The binder covers an arginine-rich surface of a DNA-binding PadR family transcriptional regulator from Pseudonocardia. Much of this surface is one helix, which presents a tyrosine, a histidine and several arginines, while a nearby loop adds more positive charge. The binder, an 88-residue minibinder, meets it with its first and third helices.

Target sequence: MRPPDRSTLDLLLLGAVHDAPGDGAAVRDAVLDRSGGALALSAGPVYRALHRLERNRLVRRPAGSRGYRLTPGGERVLRSRTREFEAHVRAVRAVLPGGGVTSGAGAAADRAGRARGSGPPRSDRTPR

Starting binder sequence: SEEERELRLDFASAKHMANVVLNEREAVDPALAEEIESLVRQIEGAKVGSEEYKRLLARLQAALREAMDQIVDEEDRQEEEGGEEENQ

Folding the sequences together gives this model.
């Protein structure tokens, strides 16, 4: 998997710090674990991103401790950027082939008629 | 002691960051990079918990922050200059 761009990396680290406050190693581990192994981030990018987030006061290390935690501003940015990311994903999926199939396929087929054959899988004899 | 254990952990964390910084030394002032290397060696030779150890560790941490500032500033400059492909 390609390394994330800067904006996505910063969002990932805000999320990881939120859920698993700790040093840079703990943050990397949290990203790897929560992504099911998909995001094995290198140390350099993570440390650079944590430094940026700290300079921007989105994370901090209390009393010179080794552990990062979110500031109130960091919590707000995490929520805002998560919503933006989710909206972006929805918008992109709506344009891609089959983007609307999962959410509206059954309802649309019913209203537009079954002649198009776009309905869900036919009958299954599974226990109810 | 508990203080000595925490100082060892602080130094271990600082050494890890030093490795990260020195892998990016092209973006770091050469004199600062040399100072960071020297501080690591001096701390390794100092008695854990001594005033010298604490002073050197505090200086190392400050030098690492300065070096990381330089690395991030260079990253920002490159982002602003972009390439032919401004959007990625």
């Amino acid at each position: 998997m390609r390394p994330p761009d800067r904006s996505t990396l910063d969002l990932l680290l805000l999320g990881a710090v939120h859920d698993a406050p700790g040093d840079g190693a703990a943050v990397r581990d949290a990203v790897l674990d929560r992504s099911g192994g998909a995001l094995a981030l290198s140390a350099g990018p993570v440390y650079r991103a944590l430094h940026r987030l700290e300079r921007n006061r989105l994370v901090r290390r209390p009393a010179g401790s080794r552990g990062y935690r979110l500031t109130p501003g960091g919590e707000r940015v995490l929520r805002s950027r998560t919503r933006e990311f989710e909206a972006h994903v929805r918008a992109v999926r709506a344009v891609l082939p089959g983007g609307g199939v999962t959410s509206g396929a059954g309802a649309a087929a019913d209203r537009a008629g079954r002649a198009r054959g776009s309905g869900p899988p036919r009958s299954d004899r599974t226990p109810r | 002691s508990e203080e000595e254990r925490e100082l060892r952990l602080d130094f271990a964390s600082a050494k890890h960051m030093a490795n990260v910084v020195l892998n990016e030394r092209e973006a770091v002032d050469p004199a600062l990079a040399e100072e960071i290397e020297s501080l690591v060696r001096q701390i390794e030779g100092a008695k854990v918990g001594s005033e010298e150890y604490k002073r050197l560790l505090a200086r190392l941490q400050a030098a690492l922050r300065e070096a990381m500032d330089q690395i991030v500033d260079e990253e920002d400059r490159q982002e602003e200059e972009g390439g032919e492909e401004e959007n990625q």

All structures and binding outcomes described here are computed, and none comes from a laboratory measurement. Each round makes one swap in the parent sequence, meaning the best binder so far, and is judged against it.

## Round 1: E75M

Binder E75, on helix 3, forms salt bridges with target R48 and R52. What happens when it becomes methionine?

Result: Predicted binding is much weaker, and the swap is dropped. M75 rests against target R48, but both bridges are gone. Nonpolar contact appears to be a poor substitute for charge pairing here.

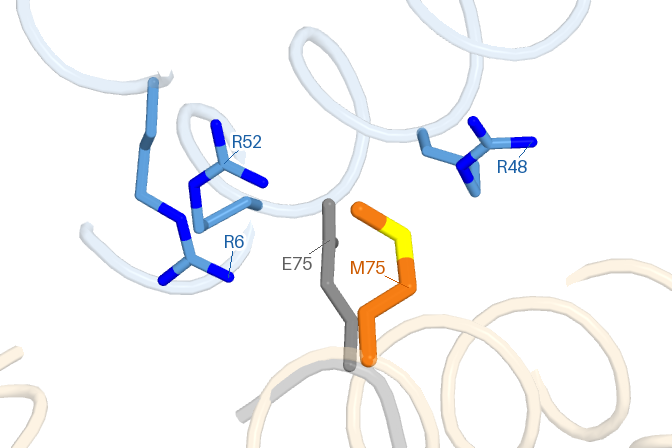
E75M beside target R6, R48 and R52, with the old side chain gray, the new one orange and target residues blue. Dashes in these pictures mark polar contacts in a single prediction; some don't hold up in repeat predictions, and the text doesn't count them.

## Round 2: I71L

Binder I71, on helix 3, lies against target R48. Does changing it to its isomer leucine matter?

Result: The swap is predicted to improve binding, and I71L joins the parent sequence. L71 still contacts target R48. Elsewhere, binder S13 now touches and hydrogen-bonds to target D23, and binder E75 gains a salt bridge to target R6. Leucine branches farther from the backbone and suits helices better, which may let the binder settle more closely.

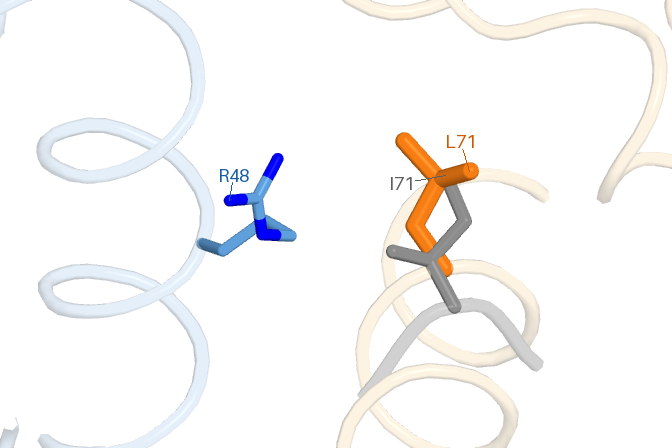
I71L beside target R48.

## Round 3: E6H

On helix 1, binder E6 makes a salt bridge with target R66, a loop residue. How does histidine fare in its place?

Result: E6H is predicted to be harmful, so E6 stays. The histidine only grazes target R66, and being mostly neutral, it probably cannot replace glutamate's attraction to the arginine.

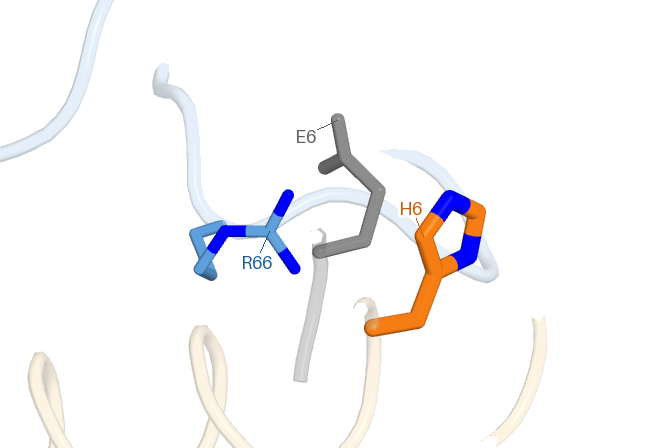
E6H with target R66.

## Round 4: L9E

Binder L9, on helix 1, leans on target R66. What follows if it becomes glutamate?

Result: Predicted binding is weaker, and L9 is retained. E9 does form a salt bridge with target R66, but binder S13 loses its close fit against target D23. The new charge pair seems to be worth less than leucine's nonpolar contact.

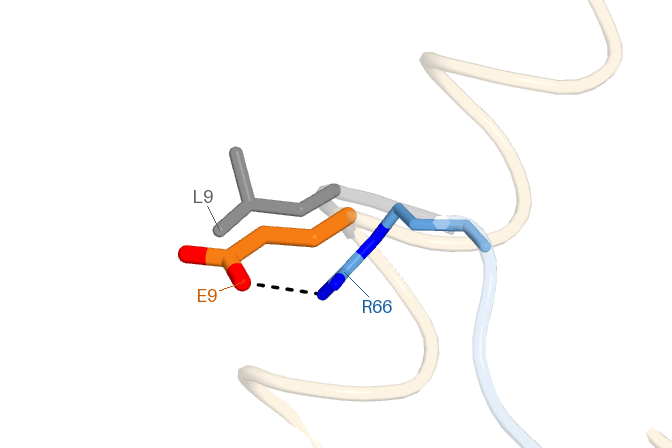
L9E next to target R66.

## Round 5: S13T

Binder S13, on helix 1, hydrogen-bonds to target D23 and nestles against both it and target R66. What does threonine, with one more methyl group, do here?

Result: It is predicted to impair binding and is not kept. T13 loses the contacts with target D23 and hardly reaches target R66. Binder V20 gains contact with target G44, while binder E75 loses its bridge to target R48. The site may be too tight for a branched side chain.

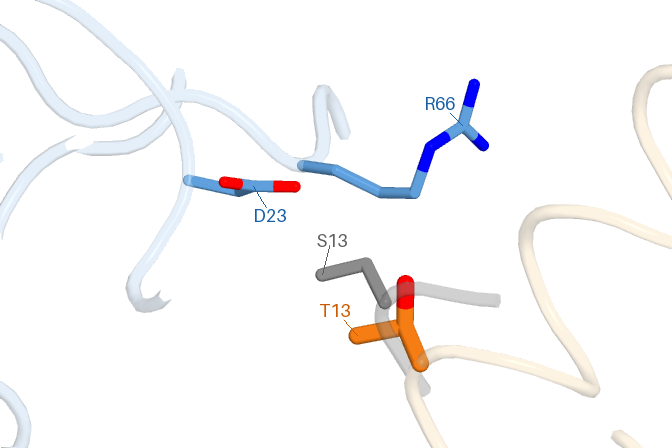
S13T with target D23 and R66.

## Round 6: R65I

Binder R65, on helix 3, only brushes target H51. What is the effect of isoleucine at this position?

Result: The swap is predicted to be highly damaging, so R65 stays. The binder adopts a different pose, with I65 against target R57. The arginine's faint contact does not explain so large an effect.

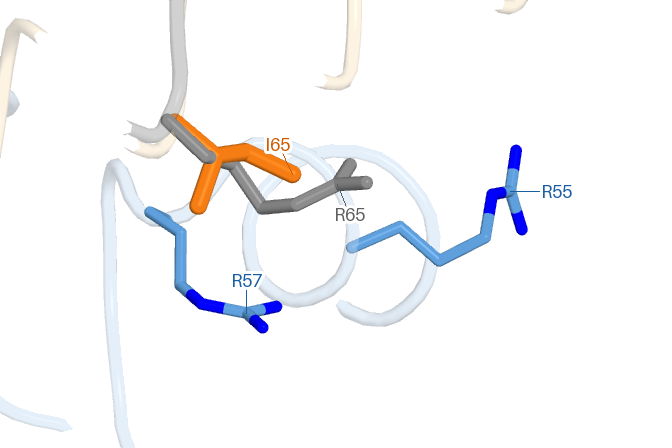
R65I near target R55 and R57, with the old binder laid onto the new pose.

## Round 7: L9S

Binder L9 supplies a nonpolar surface to target R66. How does a small, polar serine compare?

Result: Predicted binding is far weaker, and the parent sequence stands. S9 hydrogen-bonds to target R66, but binder E6 loses its bridge to that arginine, and binder S13 no longer fits snugly against target D23 or R66. Together with L9E, this suggests that leucine helps hold the arginine and its neighbours in place.

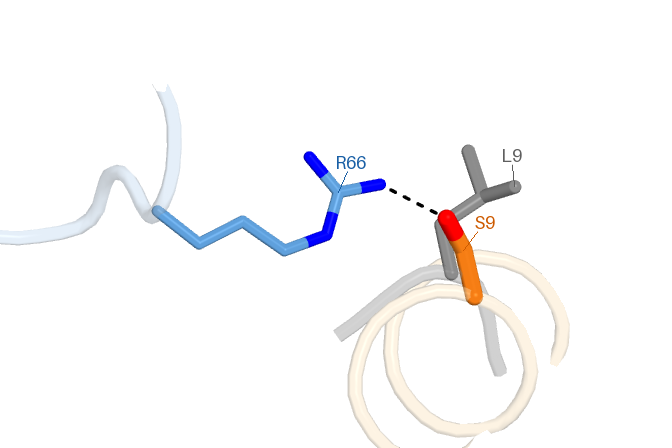
L9S beside target R66.

## Round 8: M68I

Binder M68, on helix 3, sits against target Y47, R48 and H51. What comes of exchanging it for isoleucine, also hydrophobic?

Result: M68I is predicted to impair binding severely and is discarded. The binder cannot be placed reliably, so its new contacts are unknown. Possibly the long, flexible methionine reaches among these target side chains in a way that a shorter, branched residue cannot.

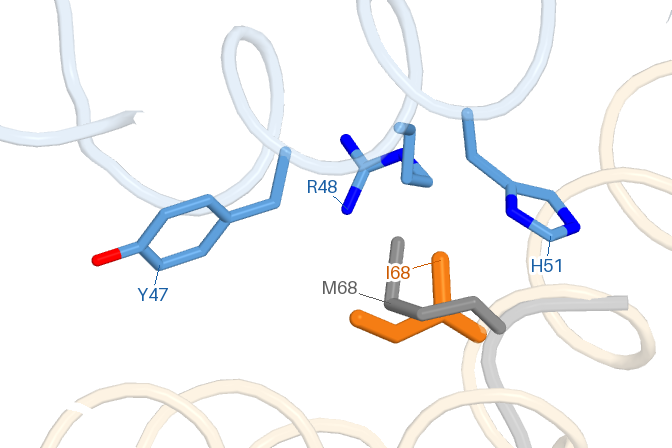
M68I with target Y47, R48 and H51.

## Round 9: S13P

Binder S13 offers a hydrogen bond to target D23 and also contacts target R66. How does the design respond to proline?

Result: Proline is predicted to be very harmful, and serine remains. P13 touches target D23 but loses the hydrogen bond and the contact with target R66. Lacking both a hydroxyl and a backbone NH, it may disturb helix 1 as well as the interface.

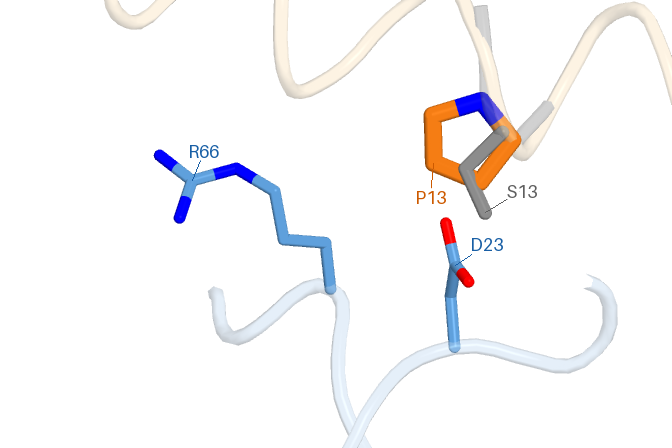
S13P alongside target D23 and R66.

## Round 10: D10N

Binder D10, on helix 1, forms a salt bridge with target R66. What if it becomes asparagine, similar in shape but neutral?

Result: The swap is predicted to be tolerated, with no clear gain, so D10 stays. N10 hydrogen-bonds to target R66 and the backbone of target G64, which may offset the lost bridge. Binder H16 loses contact with target Y47, and binder R65 comes near the likewise positive target R61.

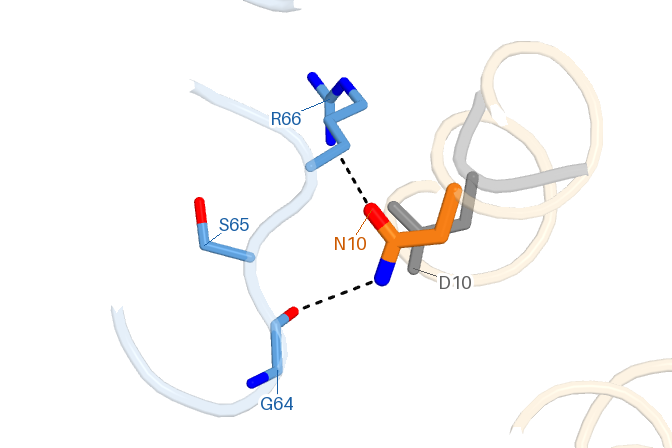
D10N with target G64, S65 and R66.

## Round 11: D76R

In the parent sequence, binder D76 on helix 3 forms a salt bridge with target R6. What does reversing its charge do?

Result: Predicted binding is much weaker, and D76 is kept. R76 finds no lasting partner on the target, and the binder sits differently. Loss of the bridge, perhaps compounded by repulsion from the target's arginines, is the likely cause.

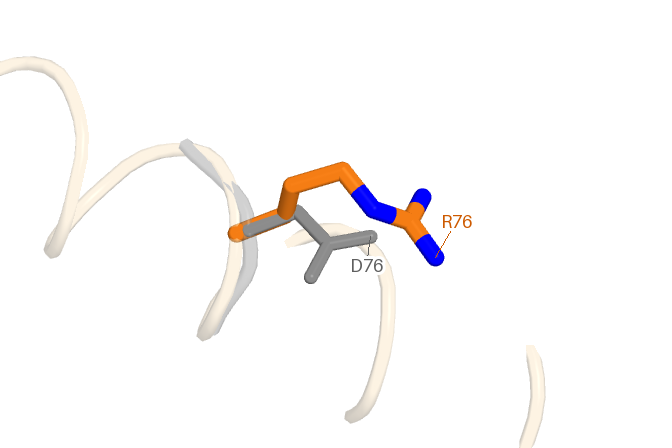
D76R, with the old binder laid onto the new pose and no target residue close enough to draw.

## Round 12: R65L

Binder R65 has just a glancing contact with target H51. How does leucine, a good helix former, perform there?

Result: Leucine is predicted to be very damaging and is rejected. L65 skims target H51 and R61, while binder S13 loses its hold on target D23 and binder V72 parts from target R55. Both hydrophobic replacements fare badly, hinting that arginine's charge or polarity matters, though its direct contacts do not show why.

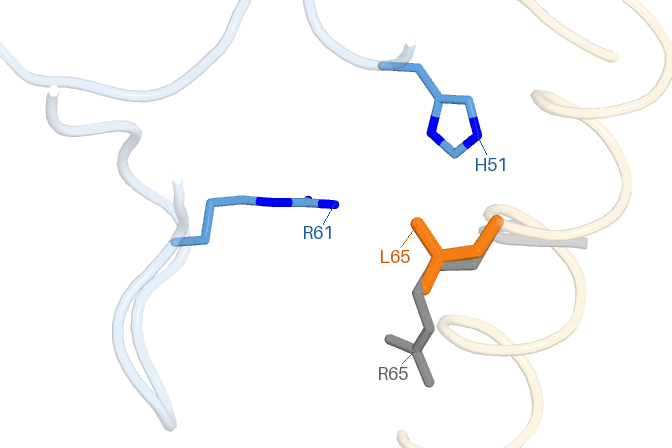
R65L near target H51 and R61.

## Round 13: E6W

Binder E6 pairs its charge with target R66. What happens with tryptophan's large aromatic ring instead?

Result: E6W is predicted to impair binding, so the parent sequence is unchanged. W6 scarcely meets target R66, and binder S13, H16 and V72 lose contact with target R66, Y47 and R52, respectively. As with histidine, a ring seems unable to stand in for the negative charge.

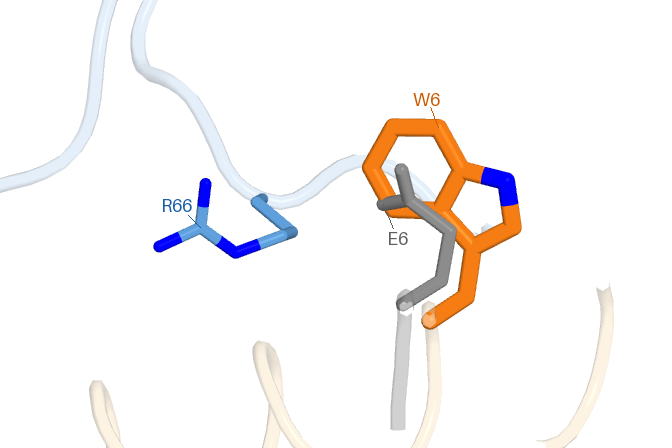
E6W beside target R66.

## Round 14: A31E

Binder A31, on helix 2, makes no persistent contact with the target. Does glutamate there change anything?

Result: The swap is predicted to be harmless but brings no clear benefit, and it is not carried forward. E31 also stays clear of the target, although binder E79 gains contact with target R6. Added negative charge probably does little without a partner in reach.

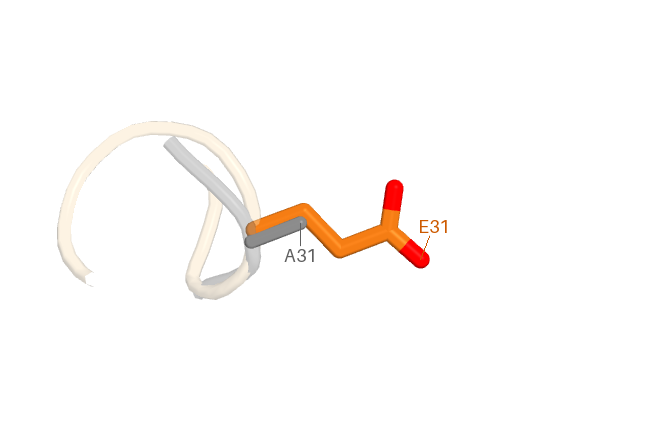
A31E, with no target residue near enough to draw.

## Round 15: D76Q

Binder D76 is the salt-bridge partner of target R6. What is the effect of a neutral, polar glutamine?

Result: Glutamine is predicted to be highly harmful, and aspartate stays. Q76 holds no consistent target contact, and the pose changes. Since neutral and positive replacements both do this, losing the acid appears sufficient, even without added repulsion.

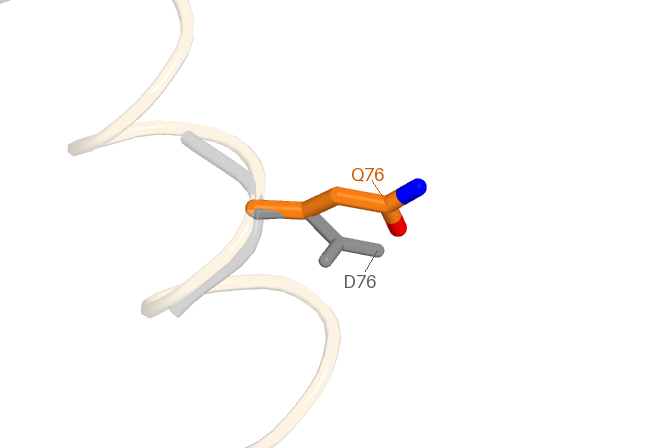
D76Q, with the old binder overlaid on the new pose and no target residue within drawing range.

## Round 16: S13N

Binder S13 touches target D23 and R66, hydrogen-bonding to the former. How does asparagine, another hydrogen-bond donor, compare?

Result: Predicted binding is weaker, so S13 remains. N13 contacts target R66 but not target D23, and binder V20 gains contact with target G44. Threonine, proline and asparagine all lose the hydrogen bond, suggesting that it depends on serine's small size and hydroxyl placement.

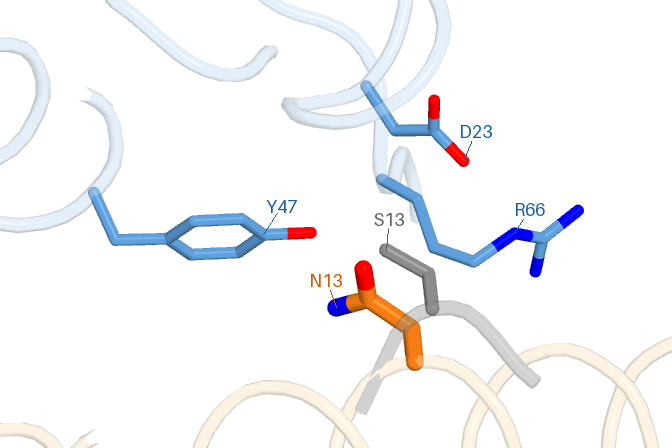
S13N with target D23, Y47 and R66.

## Round 17: H16D

Binder H16, on helix 1, rests against target Y47. What follows when its ring gives way to aspartate?

Result: Predicted binding is stronger, and H16D joins I71L in the parent sequence. D16 keeps the contact with target Y47 and adds a hydrogen bond to it, while binder V20 gains contact with target G44. The carboxylate probably accepts that bond from the tyrosine hydroxyl, and its charge may also suit this positive surface.

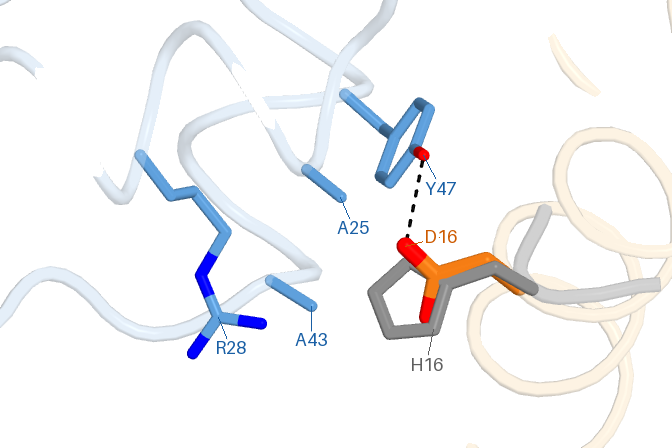
H16D with target A25, R28, A43 and Y47.

## Round 18: E79T

Binder E79, on helix 3, lightly touches target R6. What does threonine do in its place?

Result: Predicted binding is essentially unchanged, and E79 is retained. T79 has a similarly faint contact with target R6, so this position probably contributes little.

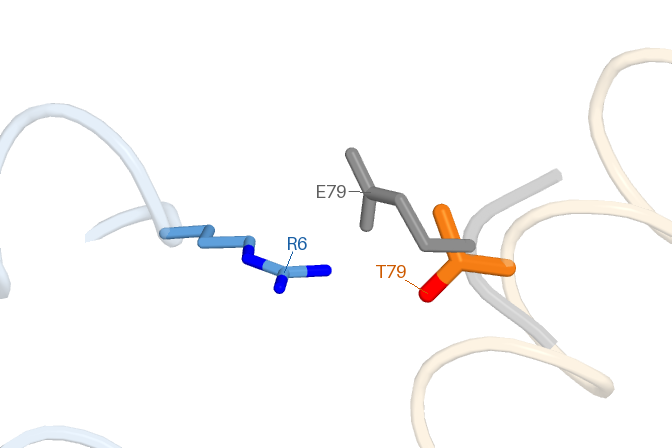
E79T near target R6.

## What this target wants from a binder

The best design is I71L+H16D. Its predicted binding is much stronger than that of the starting binder, and its interface is modelled with confidence.

Final binder sequence: SEEERELRLDFASAKDMANVVLNEREAVDPALAEEIESLVRQIEGAKVGSEEYKRLLARLQAALREAMDQLVDEEDRQEEEGGEEENQ

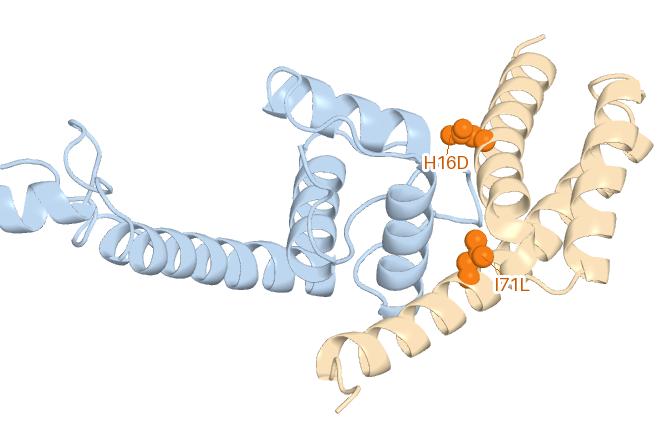
The whole final complex, with the target pale blue, the binder pale orange and the side chains changed by I71L+H16D as orange spheres.

The predictions favor a nonpolar centre bordered by acids that reach the target's arginines. At the centre, binder M17, V20, M68, L71 and V72 cover the target helix bearing Y47, R48 and H51. Shape matters: methionine is preferred to isoleucine at binder position 68, and leucine to isoleucine at 71. Beside them, aspartate at 16 supplies a hydrogen bond to target Y47.

Around the border, the predictions favor acids at binder positions 6, 75 and 76, pairing with target R66, with target R48 and R52, and with target R6, respectively. Binder E24, D69 and D73 also form salt bridges, though no swap tests them. Near target R66 and D23, the preferred binder residues are a nonpolar leucine at 9 and a small, hydrogen-bonding serine at 13.

The binder swaps D10N, A31E and E79T are each predicted to be tolerated. The predictions argue against removing the acids at 6, 75 or 76, making position 9 polar, or putting a larger residue or proline at 13. They also disfavor hydrophobic replacements for binder R65, even though it lies near the like-charged target R61 in the final model.